Student: A glutamate juts from a helix of the manganese transport regulator of Bacillota, right where a nanobody is modelled to sit. What surrounds it?

The target is MKIYASGEDYLEAILMLQKKNGMVRSIDLARHMEVSKPSVSHAVKTLREGGFLTMDEDYCLHLTEVGREVAEKIYERHRFFTEQLVASGVDLETAEQEACRMEHAISEDSFQKLKEKVHGTD

The starting nanobody is DVQLQESGGGLVQAGGSLRLSCAASGSILDFLLIGWWRQAPGKEREFVARILNSGIIQLADSVKGRFTISIDSAENTLALQMNRLKPEDTAVYYCFAYYYGGYWGQGTQVTVSS

Predicted starting complex, target first:
């Protein structure tokens, strides 16, 4: 199933919050992403139906294996672009915002080739 | 959750040296970046020095040639060696790490008297 950019943002946010805080609930997502609770509820429902996310009896969100794979790929792009921009002299806040836009615009094949080129050049 | 604790601040005469340390609860080698920012009274917090995960070191122009930043991976600490200190270096120095988001230490006061 192909997932759109907004769904990727939610999965990435869940991964980041899980790494940062351990437990993730819809209210944590709403706060982190600065979106309304109804928007989060709709996105969570869609992602659960798609097999990317589960919710336990305590309403904590968990990435499925497929959801984690998507989230980690997007986060890898986010981290790479953020680091490259910061290394080039862009302030961290701007770099992070611009990386967020860049991470969805690139295909996986193009990203891997770019990453290989950068890491292969000293 | 990453916790950062600075140490090594104090009072020093102009021309002197100080070494700041930042102990981290998570592995520093896993951070996207770690570094030092400072805030003088009445001013905004400003960048001083950082190390990126790739190993690239960046220093603010105002401290180049005087400050050195390094990681001690065995102790899991970040250090800032500050030489030829000037009164303008007086500030609270903050350790900052980026690991799935930003984390700040509590800060350590550095005061440089003329």
């Amino acid at each position: 199933m192909k997932i759109y950019a907004s769904g990727e943002d939610y999965l990435e946010a869940i991964l980041m919050l899980q790494k940062k805080n351990g437990m993730v609930r819809s209210i944590d997502l709403a706060r982190h992403m600065e979106v309304s609770k109804p928007s989060v509820s709709h996105a969570v429902k869609t992602l659960r139906e798609g097999g990317f996310l589960t919710m336990d009896e305590d309403y904590c969100l968990h990435l499925t294996e497929v959801g984690r794979e998507v989230a980690e790929k997007i986060y890898e792009r986010h981290r790479f672009f953020t680091e490259q921009l910061v290394a080039s002299g862009v302030d961290l806040e701007t770099a992070e915002q611009e990386a967020c836009r860049m991470e969805h615009a690139i295909s996986e094949d193009s990203f891997q080739k770019l990453k290989e080129k950068v890491h292969g050049t000293d | 959750d990453v916790q950062l604790q600075e140490s090594g601040g104090g009072l020093v005469q102009a021309g002197g040296s100080l070494r700041l340390s930042c102990a981290a609860s998570g592995s520093i080698l896993d951070f996207l970046l770690i570094g030092w920012w400072r805030q003088a009274p009445g001013k905004e917090r400003e960048f001083v020095a950082r190390i990126l995960n790739s190993g690239i070191i960046q220093l603010a122009d105002s401290v180049k040639g005087r400050f050195t930043i390094s990681i001690d991976s065995a102790e899991n600490t970040l250090a800032l060696q500050m030489n030829r200190l000037k009164p303008e270096d007086t500030a609270v120095y903050y350790c900052f790490a980026y690991y799935y988001g930003g984390y700040w230490g509590q800060g350590t006061q550095v005061t440089v008297s003329s």

Tutor: That is target E83, numbering each chain sequentially rather than by an antibody scheme. It hydrogen-bonds to binder S54 and touches binder L32 and L52, while the CDR3 loop reaches from target K20 to E96. Every structure and binding outcome here comes from computation, not experiment. Each step mutates the baseline, the best design so far.

Student: Does L52->T reduce the binder's affinity for the target?

Tutor: Yes, predicted affinity falls sharply. In CDR2, L52 rests against target E83, V86 and A87, and with threonine no reliable binding position emerges. A shorter, more polar side chain probably covers that largely nonpolar patch poorly.

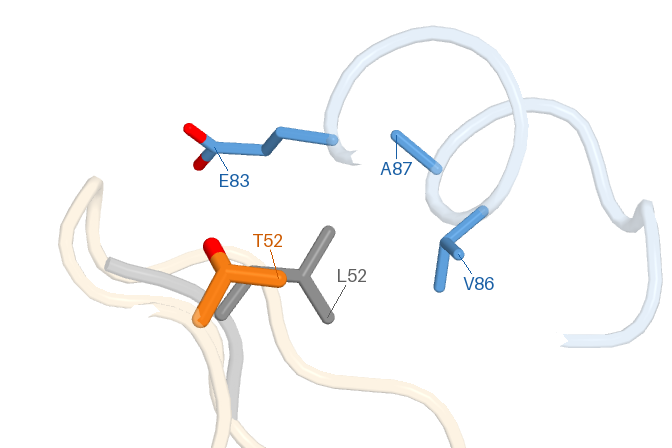
L52->T beside target E83, V86 and A87, with the old side chain gray, the new one orange and target residues blue. These views use one predicted model apiece and draw its polar contacts as dashes; the discussion ignores those that don't recur across predictions.

Student: If the binder carried Y98->R + Y100->D, would its binding get stronger?

Tutor: Yes, it is predicted to, and this becomes the baseline. In CDR3, R98 keeps tyrosine's packing against target L92 and E96 but replaces its hydrogen bond to E96 with a salt bridge. Position 100 leaves target M16, K19 and Y75 for a salt bridge with K20 and a backbone hydrogen bond to H32. The binder shifts, its D1 also pairing with target K20. Complementary charges plausibly help, though this step cannot divide the credit.

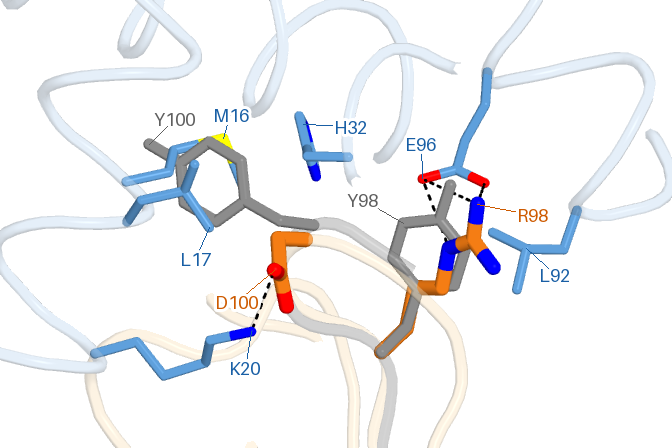
Y98->R + Y100->D with target K20, H32, L92 and E96.

Student: Tell me whether L52->K + Y99->V leaves binding better or worse than the baseline.

Tutor: Far worse, by prediction, with no dependable placement. Lysine brings charge to leucine's patch, and valine replaces a tyrosine that lies against target M16 and K20 and hydrogen-bonds to the M16 backbone. Either could be responsible.

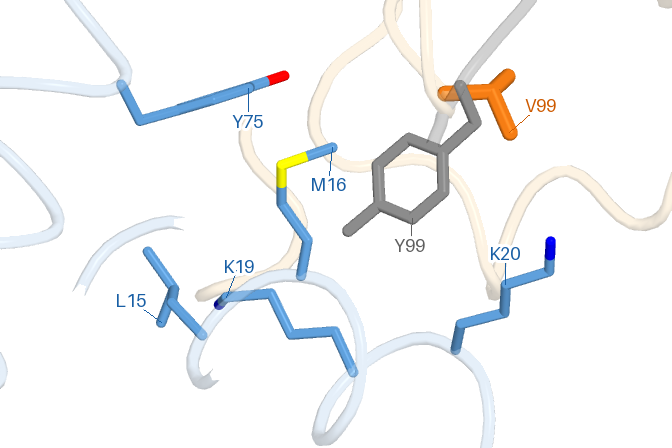
Y99->V near target M16, K19 and K20.

Student: L52->D + S54->K: keep or toss, binding-wise?

Tutor: Toss; modelled binding worsens greatly, and the binder's position becomes uncertain. Aspartate would put negative charge beside target E83 where leucine packs, while lysine replaces the small serine that hydrogen-bonds to that glutamate.

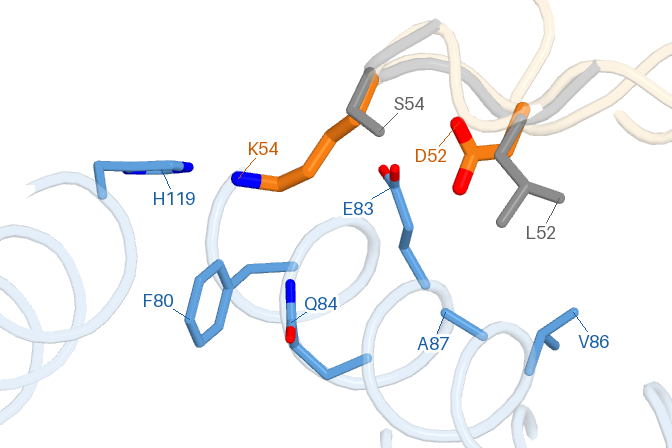
L52->D + S54->K beside target E83, V86 and A87.

Student: What is your verdict on L52->F: a help, a hindrance, or neither?

Tutor: Neither, really, in the prediction, so the baseline keeps leucine. The ring still covers target E83 and V86, though not A87. Binder N53 and Y99 gain packing against target R79 and Y75 respectively, while binder Q58 loses its hydrogen bond to the target's V86 backbone. Another large hydrophobic residue seems acceptable here.

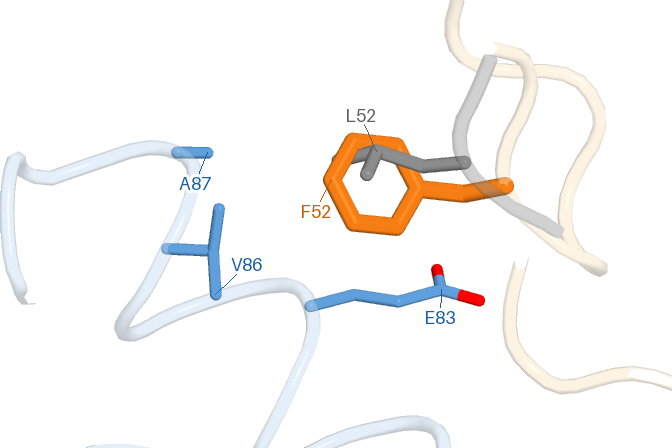
L52->F with target E83, V86 and A87.

Student: Does R50->H + R98->G reduce affinity?

Tutor: Yes, computed affinity drops steeply, and no convincing complex forms. Binder R50 only grazes target V86, whereas R98 supplies packing and the salt bridge to target E96. Glycine offers neither, making it the likelier culprit, though the mutations aren't separated.

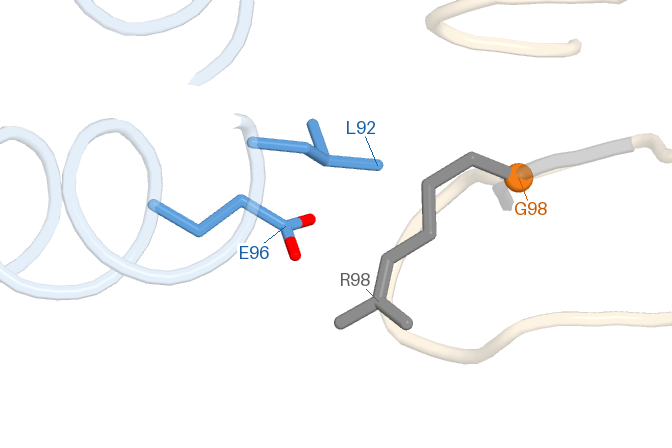
R98->G beside target L92 and E96.

Student: With L32->K, would binding get stronger?

Tutor: No, it is expected to weaken greatly, with no settled pose. In CDR1, L32 nestles against target R79, T82 and E96. Lysine might seem a partner for E96, but partly burying a positive charge near R79 probably costs more.

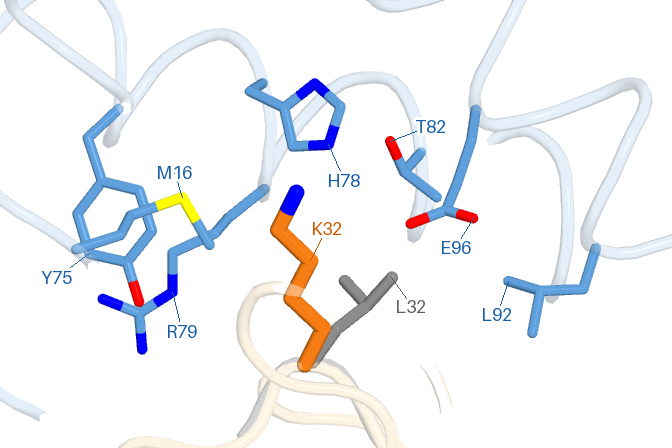
L32->K among target R79, T82 and E96.

Student: Is binding better or worse with L52->F + N53->Q?

Tutor: Better, as modelled, and both mutations join the baseline. F52 covers target E83, V86 and A87, and binder Q58 regains a hydrogen bond to the A87 backbone. Since L52->F alone is neutral, glutamine appears to make the difference, at least alongside phenylalanine. Its own contacts don't explain why: N53 hydrogen-bonds to target R79, whereas Q53 here only brushes R79 and E83.

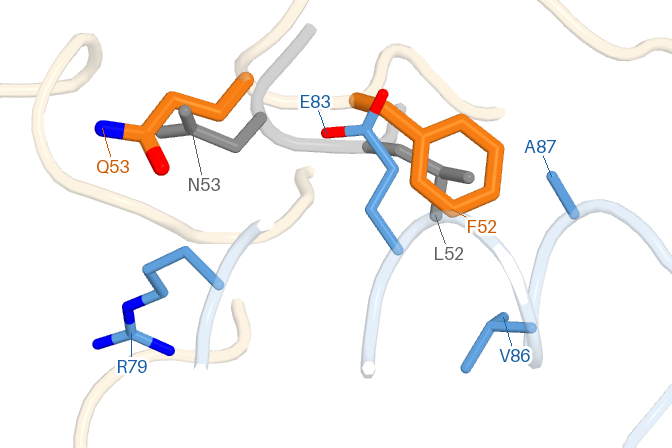
L52->F + N53->Q with target R79, E83, V86 and A87.

Student: Keep or toss L33->N + S54->D?

Tutor: Toss; predicted binding is far poorer, with no trustworthy arrangement. Aspartate would face target E83 with a like charge in place of serine's hydrogen bonding. Binder L33 hardly meets target V86, but a polar replacement might disturb the nanobody's own packing.

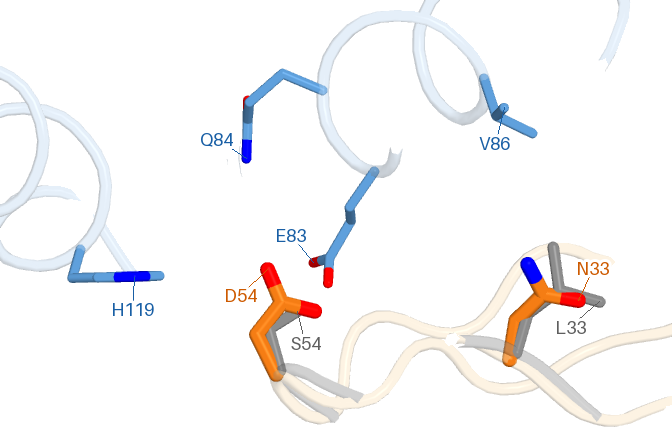
L33->N + S54->D near target E83, Q84 and V86.

Student: Would you call F52->V + R98->Y a help, a hindrance, or neither?

Tutor: A large predicted hindrance, leaving the binder without a clear placement. Valine offers less surface to target E83, V86 and A87, and tyrosine cannot form the salt bridge with target E96. The starting design docks with Y98, which casts some suspicion on valine.

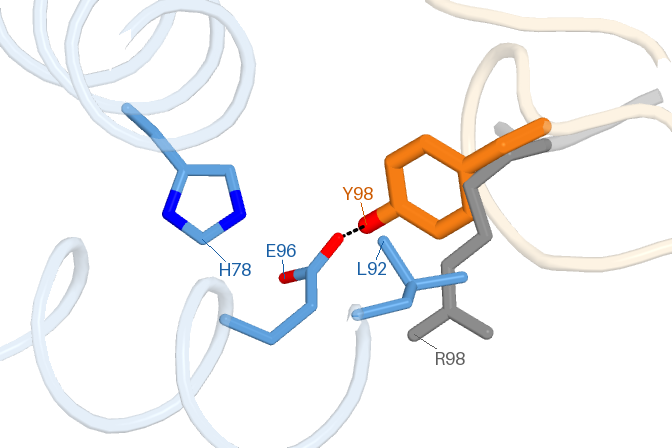
R98->Y beside target H78, L92 and E96.

Student: Does D30->Q lower affinity?

Tutor: No, predicted affinity seems steady, and the baseline stays. Either side chain only skims target K19 and Y75, which may explain the tolerance. Binder R98 loses its packing against target E96 at no evident cost.

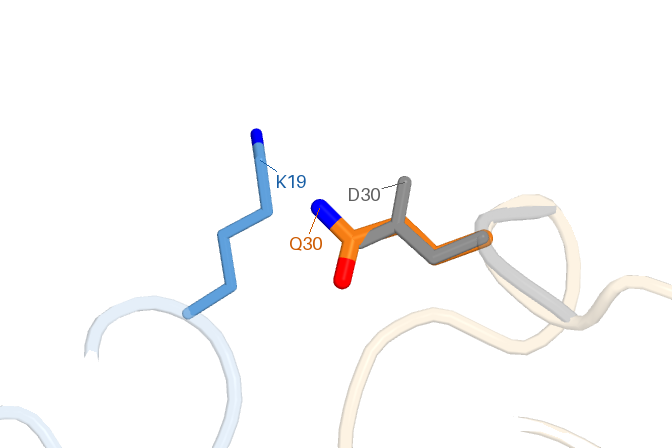
D30->Q near target K19.

Student: If the binder carried L33->M + F52->A, would it bind more strongly?

Tutor: No, computed binding becomes much weaker, and the pose is unresolved. Binder L33 has little contact with the target, whereas alanine removes the ring covering target E83, V86 and A87. That loss is the likelier cause, though methionine may contribute.

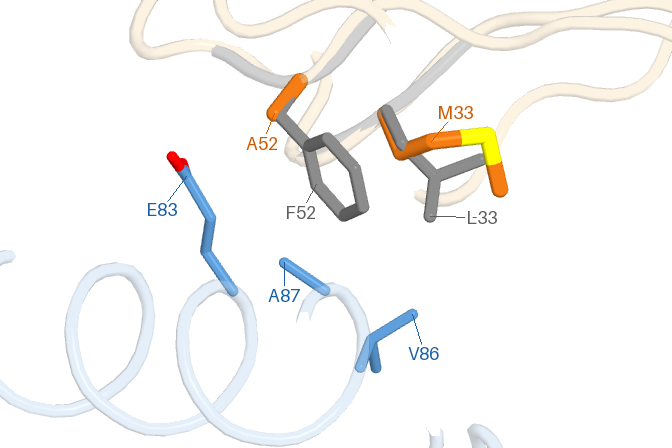
L33->M + F52->A with target E83, V86 and A87.

Student: Tell me whether I56->R comes out better or worse than the baseline.

Tutor: Better in predicted binding, so it is carried forward. In CDR2, I56 scarcely reaches target E83, while arginine hydrogen-bonds to target Q84 and lies against A87. Its length and polar tip seem to extend the interface, although binder L32 loses its packing against E83.

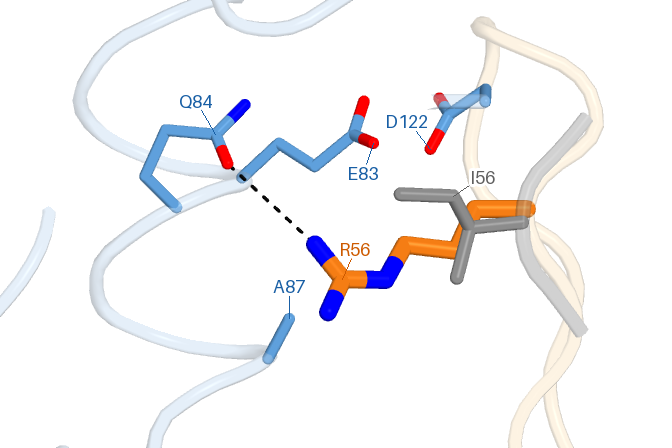
I56->R beside target E83, Q84 and A87.

Student: L29->D + D30->Q: keep or toss?

Tutor: Either. Modelled binding is about unchanged, so the baseline stands. Binder position 29 makes no lasting target contact before or after, and position 30 stays at the fringe, near target Y75.

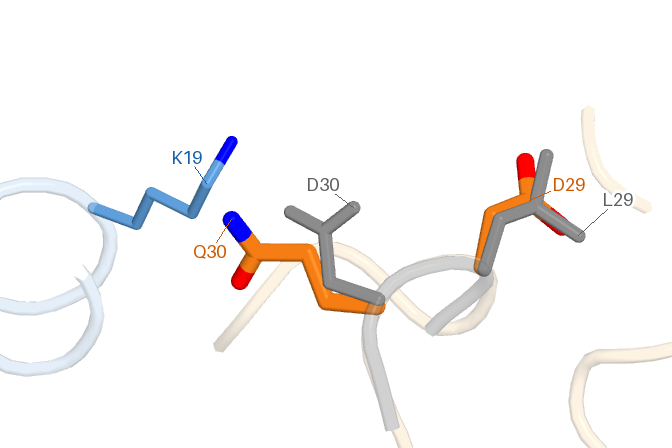
L29->D + D30->Q with target K19.

Student: Could you give me your verdict on F52->V + Q58->N?

Tutor: A severe hindrance to predicted binding, with no credible pose. Both side chains shrink around target A87. Valine probably covers less than the ring, and asparagine may fall short of the backbone to which glutamine hydrogen-bonds.

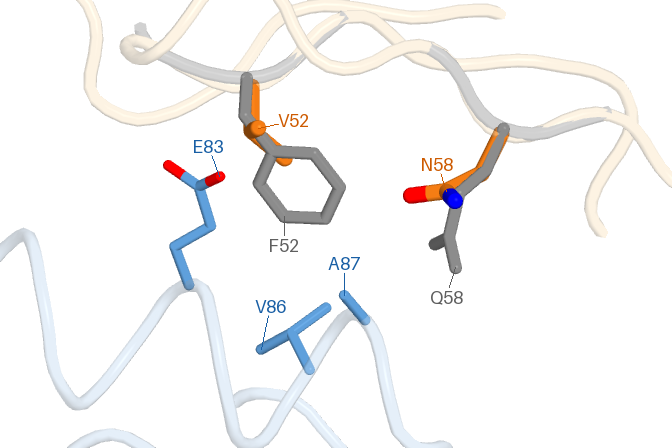
F52->V + Q58->N near target E83, V86 and A87.

Student: Does Q58->W reduce affinity?

Tutor: Yes, expected affinity decreases greatly. Tryptophan still touches target A87 but loses the hydrogen bond to its backbone. The binder shifts: its F52 leaves A87, and its R50 and Q53 lose hydrogen bonds that the baseline makes to the target's V86 backbone and R79 respectively. The bulky ring may be pushing CDR2 out of place.

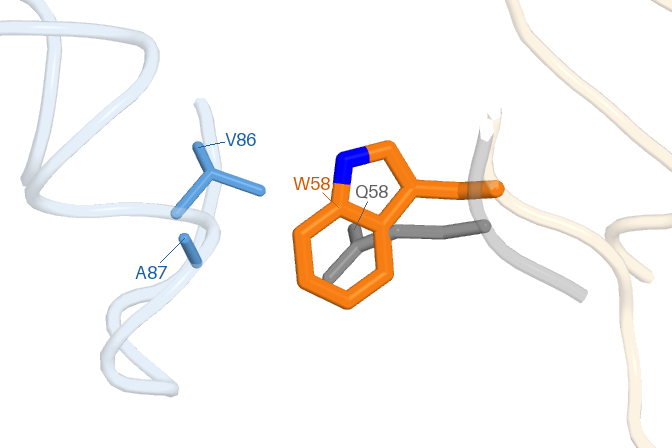
Q58->W beside target V86 and A87.

Student: Would F52->A + Y103->F strengthen binding?

Tutor: No, it is predicted to weaken drastically, with no well-defined complex. Alanine gives up the ring against target E83, V86 and A87, and phenylalanine lacks the hydroxyl with which binder Y103 presumably makes its hydrogen bond to target K20. Both losses may matter.

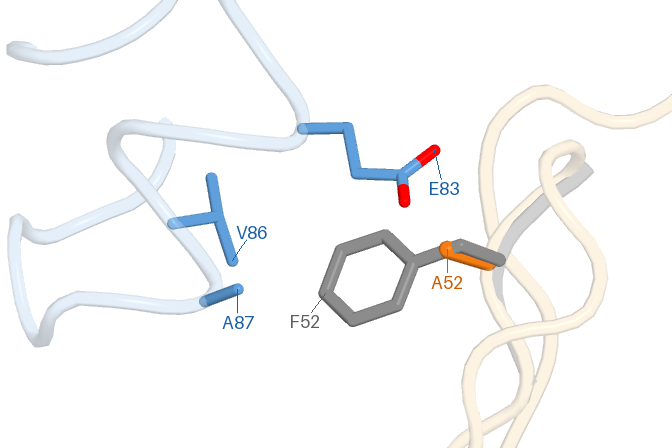
F52->A with target E83, V86 and A87.

Student: Does D100->Y leave binding better or worse?

Tutor: Worse, in the prediction, so aspartate stays. Tyrosine lies against target M16, K19 and K20 but gives up the K20 salt bridge and the H32 contact. Neighbouring binder Y99 also loses its hold on target M16. This suggests that a small acidic residue suits the spot better than an aromatic one.

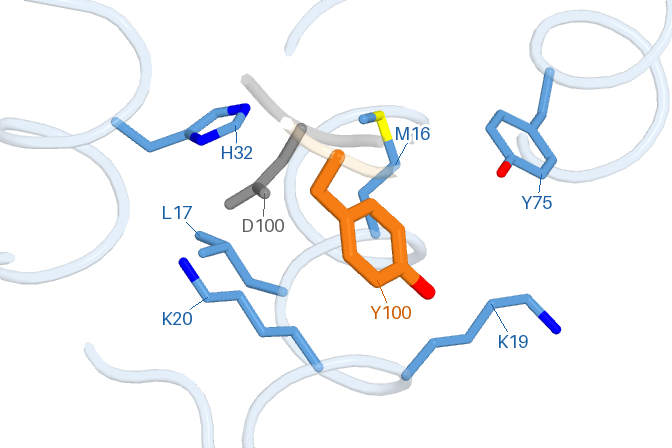
D100->Y among target M16, K19, K20 and H32.

Student: Which design is best overall?

Tutor: The one carrying L52->F + N53->Q + I56->R + Y98->R + Y100->D. Its predicted binding is far better than the starting design's, though the modelled interface is only moderately confident.

Its sequence is DVQLQESGGGLVQAGGSLRLSCAASGSILDFLLIGWWRQAPGKEREFVARIFQSGRIQLADSVKGRFTISIDSAENTLALQMNRLKPEDTAVYYCFARYDGGYWGQGTQVTVSS

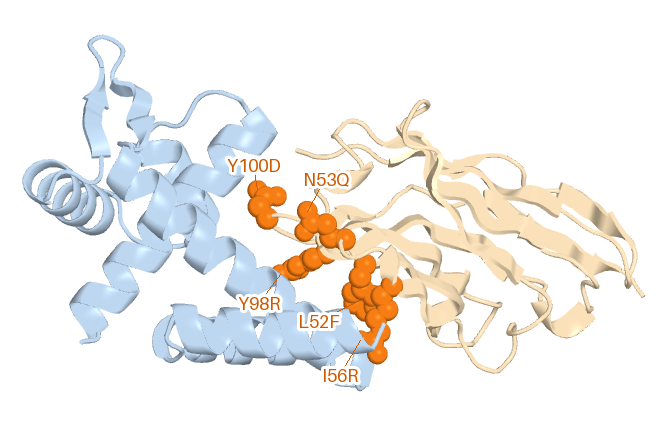
The whole final complex, with the target pale blue, the binder pale orange and side chains that differ from the start as orange spheres.

Student: So what does this target want from a binder?

Tutor: The predictions favor a large hydrophobic residue at binder position 52, leucine or phenylalanine, over target E83, V86 and A87. Around it they favor hydrogen bonds: in the best design, binder Q53 reaches target R79, S54 reaches E83, R56 reaches Q84, and Q58 reaches the A87 backbone. Binder L32 adds packing against target R79 and T82. In CDR3 they favor opposite charges, binder R98 facing target E96 and binder D100 facing target K20, with Y99 packed alongside.

They disfavor threonine at binder position 52, lysine at 32, tryptophan at 58 and, less severely, tyrosine at 100. Other small or charged residues at 52, charges at 54 and the loss of R98 also fare badly, though only ever in combination with another mutation. Binder positions 29 and 30 appear tolerant, with little to gain from the mutations tried.